Recognizing a lysine-rich helical surface on ribose 5-phosphate isomerase B

A surface crowded with lysine and arginine poses a double problem: each side chain ends in a well-hydrated positive charge, yet carries it on a flexible hydrocarbon stem. Ribose 5-phosphate isomerase B presents such a surface across two helices, with acidic and hydrophobic residues mixed in, and the binder here is an antibody Fv. All structures and binding effects described are computed predictions, and none comes from experiment.

Target sequence: MRVILASDHAGLRLKEKIKKYLARKKIEYEDLGTNSFKSVDYPDYALKVAEKVAKNNNTRGILVCGTGTGMTIAANKVKGIRAVAAYDAYSAKMSRIDNDTNVLGLRGRFFPLEKIKKIINVWLDTPFSGEKRHKWRIKKIRDYEMKR

Starting design: VH: EVQLVESGGGLVQPGGSLRLSCAASGFDIIYDDMNWVRQAPGKGLEWVGEIDGKVRGGTTHYAESVKGRFTISRDDSKNSLYLQMNSLKTEDTAVYYCARLDDFGLDDSGSPFGLDPWGQGTTVTVSS VL: DIVMTQTPLSLSVTPGQPASISCKSSQSLLLDDGSYWLNWVLQKPGQSPQRLIYEGSKRASGVPDRFSGSGSGTDFTLKISRVEAEDVGVYYCMQVKTYVTFGQGTKLEIK

Predicted structure:
Amino acid sequence: MRVILASDHAGLRLKEKIKKYLARKKIEYEDLGTNSFKSVDYPDYALKVAEKVAKNNNTRGILVCGTGTGMTIAANKVKGIRAVAAYDAYSAKMSRIDNDTNVLGLRGRFFPLEKIKKIINVWLDTPFSGEKRHKWRIKKIRDYEMKR
Amino acid sequence: EVQLVESGGGLVQPGGSLRLSCAASGFDIIYDDMNWVRQAPGKGLEWVGEIDGKVRGGTTHYAESVKGRFTISRDDSKNSLYLQMNSLKTEDTAVYYCARLDDFGLDDSGSPFGLDPWGQGTTVTVSS
Amino acid sequence: DIVMTQTPLSLSVTPGQPASISCKSSQSLLLDDGSYWLNWVLQKPGQSPQRLIYEGSKRASGVPDRFSGSGSGTDFTLKISRVEAEDVGVYYCMQVKTYVTFGQGTKLEIK
Repeated sequence: MRVILASDHAGLRLKEKIKKYLARKKIEYEDLGTNSFKSVDYPDYALKVAEKVAKNNNTRGILVCGTGTGMTIAANKVKGIRAVAAYDAYSAKMSRIDNDTNVLGLRGRFFPLEKIKKIINVWLDTPFSGEKRHKWRIKKIRDYEMKR
Repeated sequence: EVQLVESGGGLVQPGGSLRLSCAASGFDIIYDDMNWVRQAPGKGLEWVGEIDGKVRGGTTHYAESVKGRFTISRDDSKNSLYLQMNSLKTEDTAVYYCARLDDFGLDDSGSPFGLDPWGQGTTVTVSS
Repeated sequence: DIVMTQTPLSLSVTPGQPASISCKSSQSLLLDDGSYWLNWVLQKPGQSPQRLIYEGSKRASGVPDRFSGSGSGTDFTLKISRVEAEDVGVYYCMQVKTYVTFGQGTKLEIK
């Protein structure tokens, strides 16, 4: 499994911590920016990550911004992406089990690092259940995406 | 408020076995790389081994001095780390510490990549 | 395995004077961002070890600014600009690049 990362300026500090964490754990990653605290437009980065994740089943995305909501919204516009903004370990876990989420949005401001670490660990560790009812619901989402 | 508390030390004869425990509180042990470190009387610190966090597969690694004799395990439901020591030798006499690899920087000081916290230690004496 | 070699093994220092401890690694401890996978720890008498310096040069929370770490690649130095009585103990360098390895320790005493 390979992780594709991006942040806006508000998420930059947390993104850099996540990179060091992944490197120490020997989890492959690719950082798509931003690389400075200069204000940037978050959709530019969220869409790049989402497009790479959509093309490869063995990849996941992590997006960091102020609240985690904007980059998650942008990522969800890309076909094949199921992005979740998670604020606790239970939501992160269930997003994997039930919904096969492939992009995680994280809050980069005013949020405990202990919770962030737990959310990342649970989200990376939890497999999709593969249950027929959940596959069916995911198929409904994919069919809507294909109608353009 | 993160803590590690070792227990299970004692006196054992050469060739004997002993199992050490390390109880964690304030964090979930399942996701961290956990380490055993020992210190023989009047000597420096010596790394014994590591169990990787669950995301990296939970694999174990050992110093050459203990390979084949010591086994690290954990029980995630009890939030506890274990060191099973077999075929003990007099040179295994030491204070044994458990320690967490702090790889995320849970405070504002950054991502420090070091051992924090450490337990208080438990003493193992291998003597006839 | 990465071997850490520490010198001197013992220091006796008059209060208020500087102290310097050297540590050499058998392999580079360099990170991509120019920092290092090197820690300095202090074990005070009767206590568990505590972290002083991480990433080669960054002070841990609560560590006084008289402590400084420096180095490059394989050669690292811990300096204490003015030794105080509370600084007594054994200082270890420690690498965290490939598992964990300690230097032999440097015992600091006040004299």

Numbering runs sequentially along each chain, and binder residues are marked heavy or light. At the start, heavy D28, D32, D33, E50 and D103 and light D33 and E55 pair with positive charges on the target, while heavy F104 lies against both helices. This design is the first running best.

1. With heavy D28W, F104M and L106Y, the variant is predicted to bind more weakly. In the starting design, heavy D28 pairs with target K118, heavy F104 packs against a patch that includes target I18, Y21 and I116, and heavy L106 meets target E114. The variant has no reliable modelled placement, so the loss cannot be traced to one substitution. The starting design stays.

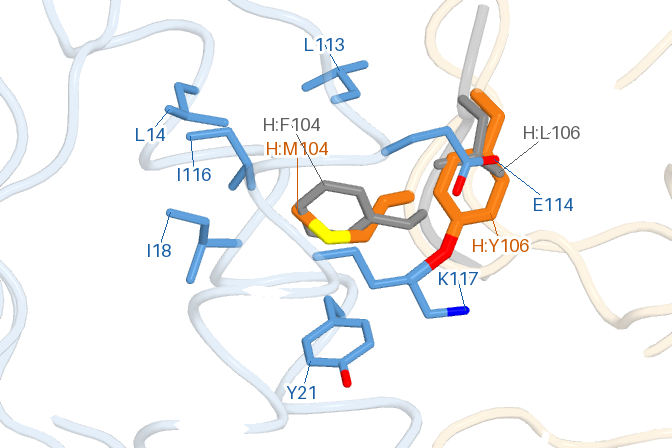
Heavy F104M and L106Y near target I18, Y21 and E114, with old side chains gray, new ones orange and target residues blue. In every panel, a dashed line is a polar contact in that particular model; the description keeps to bonds found in a majority of the models.

2. Heavy R56K and F104Y together decrease predicted affinity sharply. Heavy R56 originally rests on target K25, close to the like charges of target R24 and K26. Lysine keeps that charge, while tyrosine adds a hydroxyl to a ring in largely nonpolar surroundings. Burying the hydroxyl may be costly, but no dependable complex is available to show it. Neither substitution is kept.

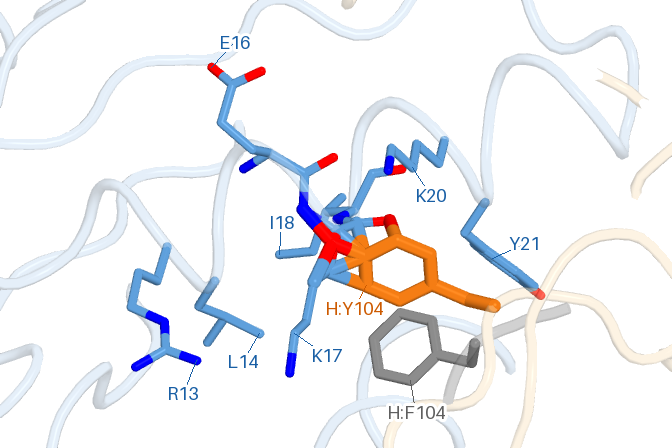
Heavy F104Y with target K17, I18, K20 and Y21.

3. Heavy L101F, light L31F and light D32S give a variant predicted to bind much more tightly. Light L31 has no steady partner, whereas light F31 lies across target K19, K20 and A23, plausibly because a broad ring suits lysine stems and an alanine methyl. Heavy F101 packs against target R24 as the leucine does, and light S32 grazes target K19. Light S35 and Y36 gain hydrogen bonds to target K20, although some heavy-chain contacts lapse. All three substitutions enter the running best.

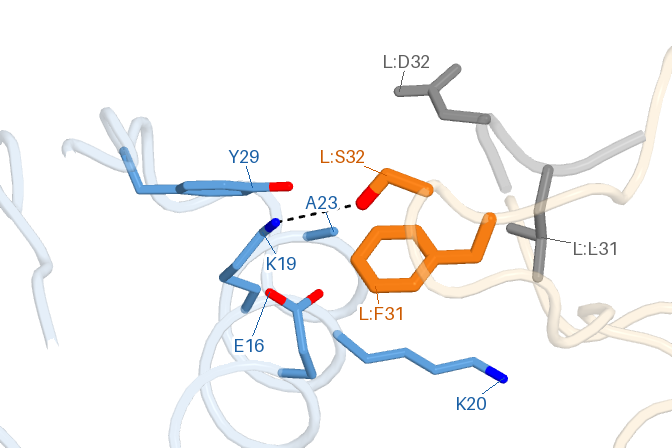
Light L31F and D32S beside target E16, K19, K20 and A23.

4. Heavy F104W with light E55Y leaves predicted affinity about the same. The indole keeps the phenyl ring's partners, also reaches target L14, L113 and I116, and hydrogen-bonds to the backbone of target L113. Light Y55, however, only brushes target K20, where glutamate forms a salt bridge. Gain and loss may cancel, and the running best is unchanged.

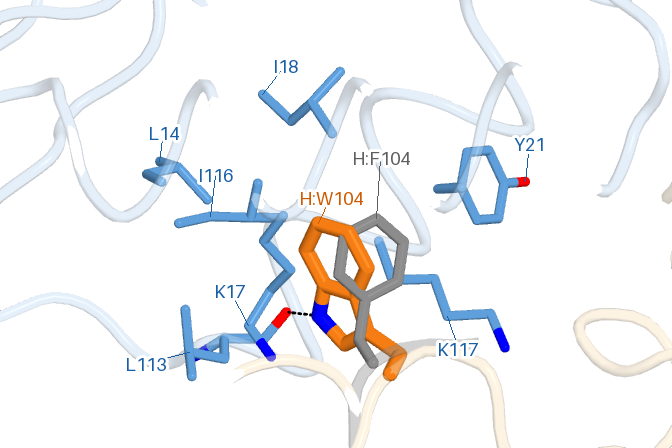
Heavy F104W among target L14, I18, Y21, L113 and I116.

5. The variant carrying heavy F101L and light F31G is predicted to bind far worse. Leucine scarcely reaches target R24, and glycine gives up the packing on target K19, K20 and A23. This suggests that at least one of the rings matters, without telling which. Both phenylalanines stay.

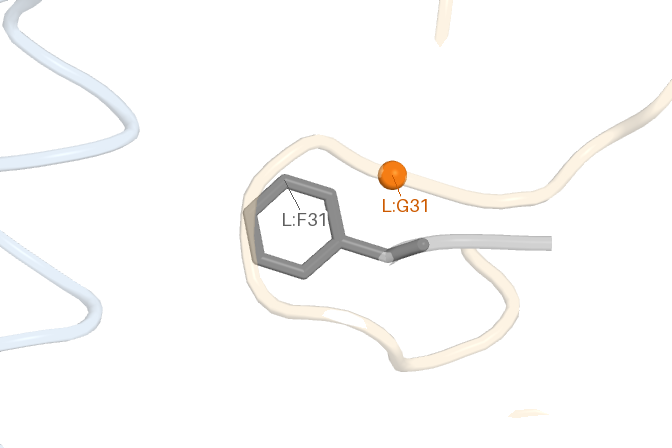
Light F31G, with the old binder laid onto the new pose and no target residue close enough to draw.

6. On introducing heavy K54E and light F31E, predicted affinity decreases steeply. Heavy K54 lies against target D125, so reversing its charge probably brings repulsion. Glutamate at light 31 might attract target K19 and K20, but it sacrifices the ring that covers them. The variant cannot be placed with confidence, leaving both readings tentative, and it is set aside.

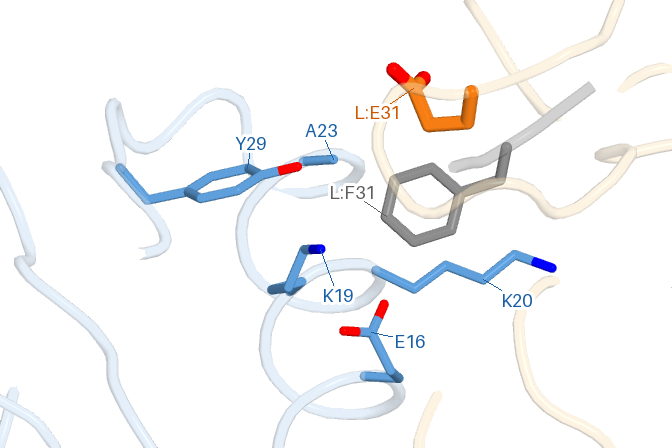
Light F31E near target E16, K19 and K20, with the variant laid onto the earlier design's pose.

7. Heavy F104L and light W37F yield a variant predicted to bind much more weakly. In the running best, heavy F104 contacts target K17, I18, Y21 and K117, and light W37 spans target K20, A23 and R24. Both replacements are hydrophobic but smaller, so lost coverage is a plausible cause, though the new geometry is uncertain. Neither is carried forward.

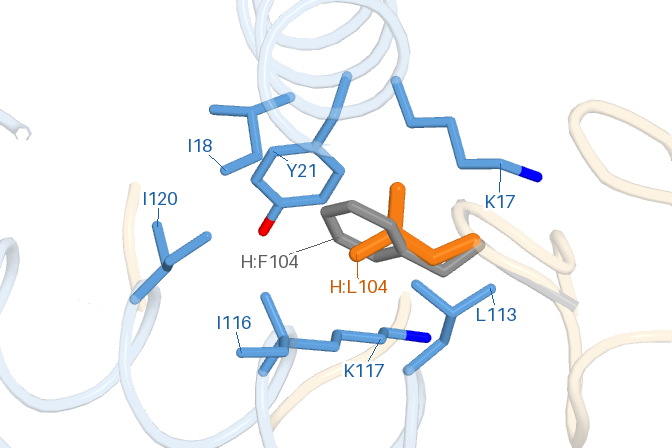
Heavy F104L with target I18, Y21, I116 and I120.

8. With heavy D33I, light W37L and light K97G, the design is predicted to bind far worse. Isoleucine cannot reproduce the salt bridges from heavy D33 to target R24 and K25, and leucine offers the helix less surface than light W37. Light K97 only skims target R24 and K26. No trustworthy pose emerges to separate these effects, and the running best stands.

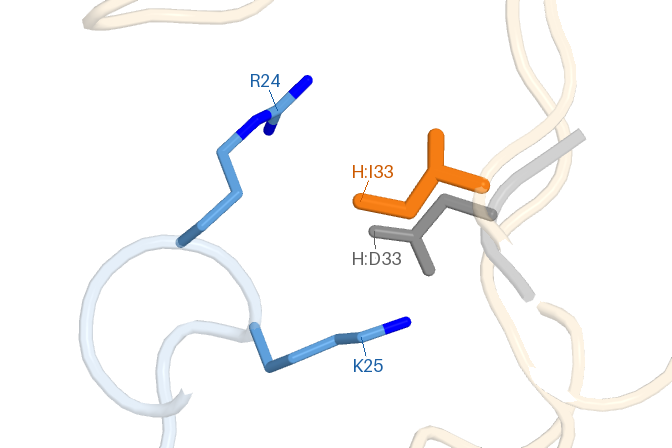
Heavy D33I beside target R24 and K25.

9. Heavy K54R and light T98D increase predicted affinity. Heavy R54 keeps the lysine's packing on target D125 and adds a salt bridge to it. Light D98 turns a glancing contact with target K26 into another salt bridge, and light Y99 now packs against that lysine. Matching each local charge seems to help, although the separate contributions are unknown. Both substitutions join the running best.

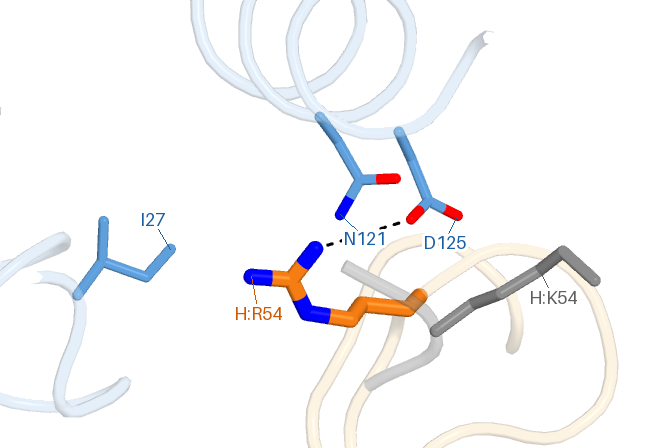
Heavy K54R with target I27, N121 and D125.

10. The variant with light Y99E and V100D is predicted to bind worse. Light D100 forms a salt bridge with target R24, which valine hardly touches. Light E99, however, loses the tyrosine's backbone hydrogen bond to target R24 and its packing on target K26. The new ion pair apparently fails to repay those losses, and the variant is dropped.

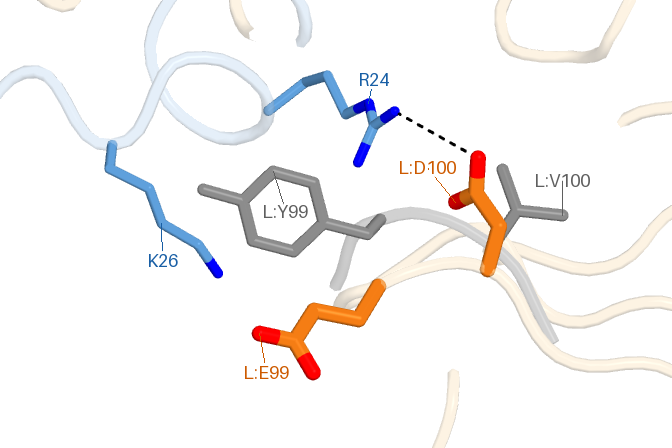
Light Y99E and V100D near target R24 and K26.

11. With heavy I29F and R56K, the design is predicted to bind better. Heavy R56 by now has no steady contact, whereas lysine packs on target K25 and I27 and hydrogen-bonds to the backbone of target K26. Neither residue at heavy 29 steadily touches the target, but an indirect effect is possible, since nearby heavy Y31 gains contacts with target K25 and D125. Both substitutions are carried forward. The result also points to heavy F104Y as the likelier liability in variant 2, though the backgrounds differ.

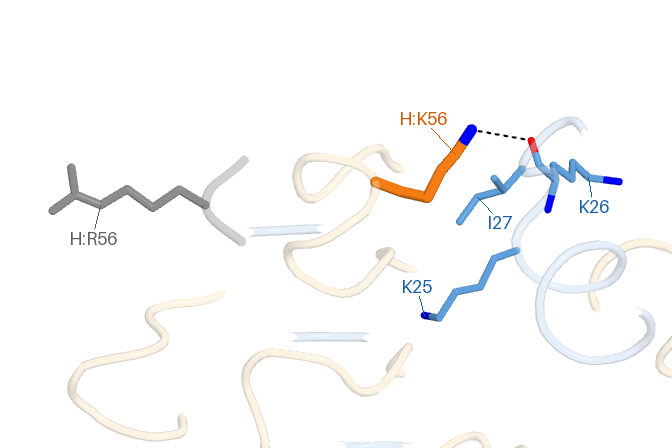
Heavy R56K with target K25, K26 and I27, the old binder laid onto the new pose.

12. Heavy F101Q, light V96N and light Y99Q bring a large decrease in predicted affinity. All three positions adjoin target R24. Heavy Q101 still packs against it, but the backbone hydrogen bonds from light 96 and 99 disappear, as does the tyrosine's contact with target K26. The original side chains may hold the light loop in a shape that permits those bonds, and the running best retains all three residues.

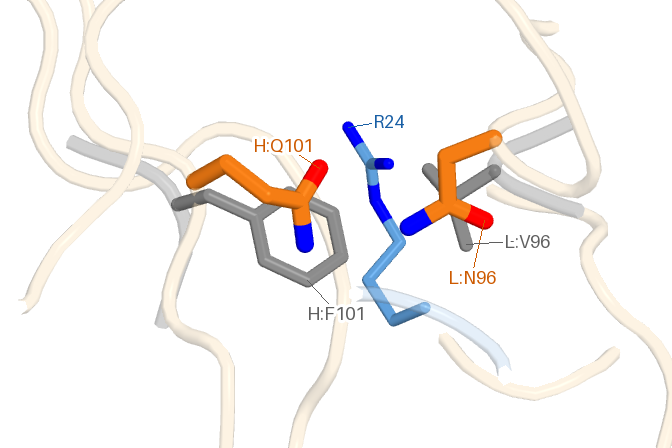
Heavy F101Q and light V96N around target R24.

13. The combination of heavy F104P, heavy L106I and light F31M is predicted to bind much more weakly. It removes the rings lying on target I18 and Y21 and on target K19, K20 and A23, and alters the neighbor of target E114. Proline may also distort the heavy loop, but the modelled complex is too uncertain to say. None is adopted.

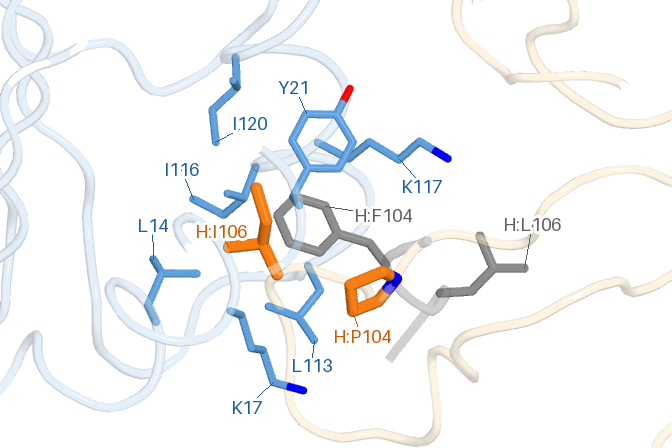
Heavy F104P and L106I near target Y21, L113 and K117, with the variant laid onto the earlier design's pose.

14. Heavy K56Y and light V96Y produce a variant predicted to bind far worse. Heavy Y56 still meets target I27 but loses the lysine's contacts with target K25 and the K26 backbone. Light Y96 forfeits the backbone hydrogen bond to target R24, and light D98 no longer pairs with target K26. The rings may be too bulky around this end of the helix. The running best is unchanged.

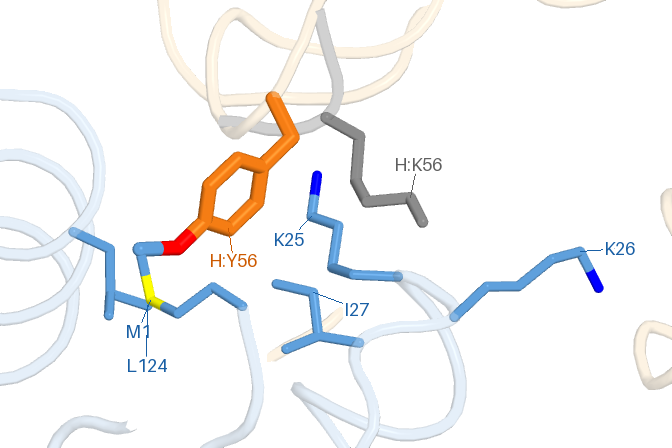
Heavy K56Y with target K25, K26, I27 and L124.

15. With heavy F101Y and F113Y, the design is predicted to bind about as well as before. Heavy Y101 preserves the packing on target R24, while heavy Y113 keeps target K20 but loses target Y21 and R24. The added hydroxyls appear to be tolerated without finding hydrogen-bond partners on the target, and neither substitution is kept.

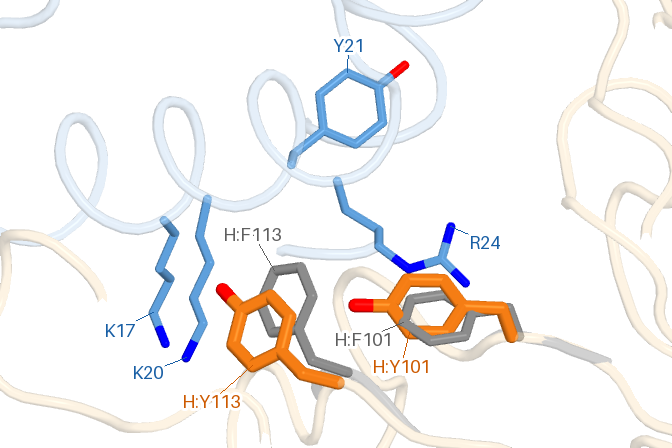
Heavy F113Y and F101Y with target K17, K20, Y21 and R24.

The best design overall is variant 11, which is predicted to bind much more tightly than the start, with a confidently modelled interface. It carries heavy I29F, K54R, R56K and L101F and light L31F, D32S and T98D.

Final design: VH: EVQLVESGGGLVQPGGSLRLSCAASGFDFIYDDMNWVRQAPGKGLEWVGEIDGRVKGGTTHYAESVKGRFTISRDDSKNSLYLQMNSLKTEDTAVYYCARFDDFGLDDSGSPFGLDPWGQGTTVTVSS VL: DIVMTQTPLSLSVTPGQPASISCKSSQSLLFSDGSYWLNWVLQKPGQSPQRLIYEGSKRASGVPDRFSGSGSGTDFTLKISRVEAEDVGVYYCMQVKDYVTFGQGTKLEIK

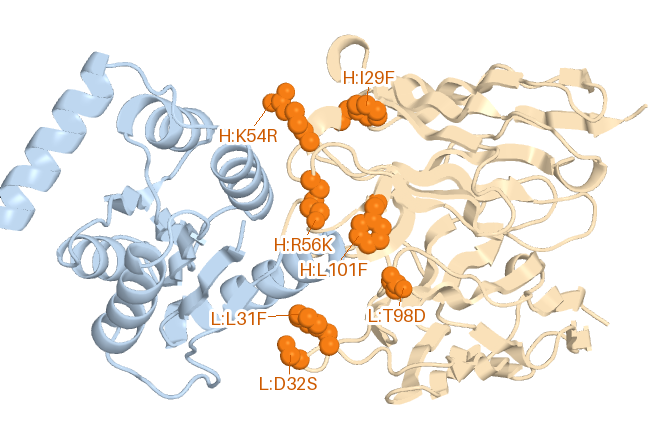
The whole final complex, with the target pale blue, the binder pale orange and side chains that differ from the start as orange spheres.

The predictions favor a binder that covers this site's hydrocarbon with aromatic rings: heavy F104 against target I18 and Y21, heavy Y31 against target N121 and V122, and light F31, light W37, heavy F101 and heavy F113 along the helix from target K19 to R24. Tryptophan at heavy 104 and tyrosine at heavy 101 and 113 appear tolerable.

Around the rings, they favor locally matched charges. Acids at heavy 28, 32, 33, 50 and 103 and light 55 and 98 meet the target's basic side chains, arginine at heavy 54 meets target D125, and lysine at heavy 56 reaches the backbone of target K26. Light V96 and Y99 secure target R24 through backbone hydrogen bonds.

Because the substitutions come in groups, single-position lessons remain inferences. With that limit, the predictions argue against shrinking the aromatic contacts, placing tyrosine at heavy 104, setting an acid against target D125, or disturbing light 96 and 99, even in exchange for a new salt bridge.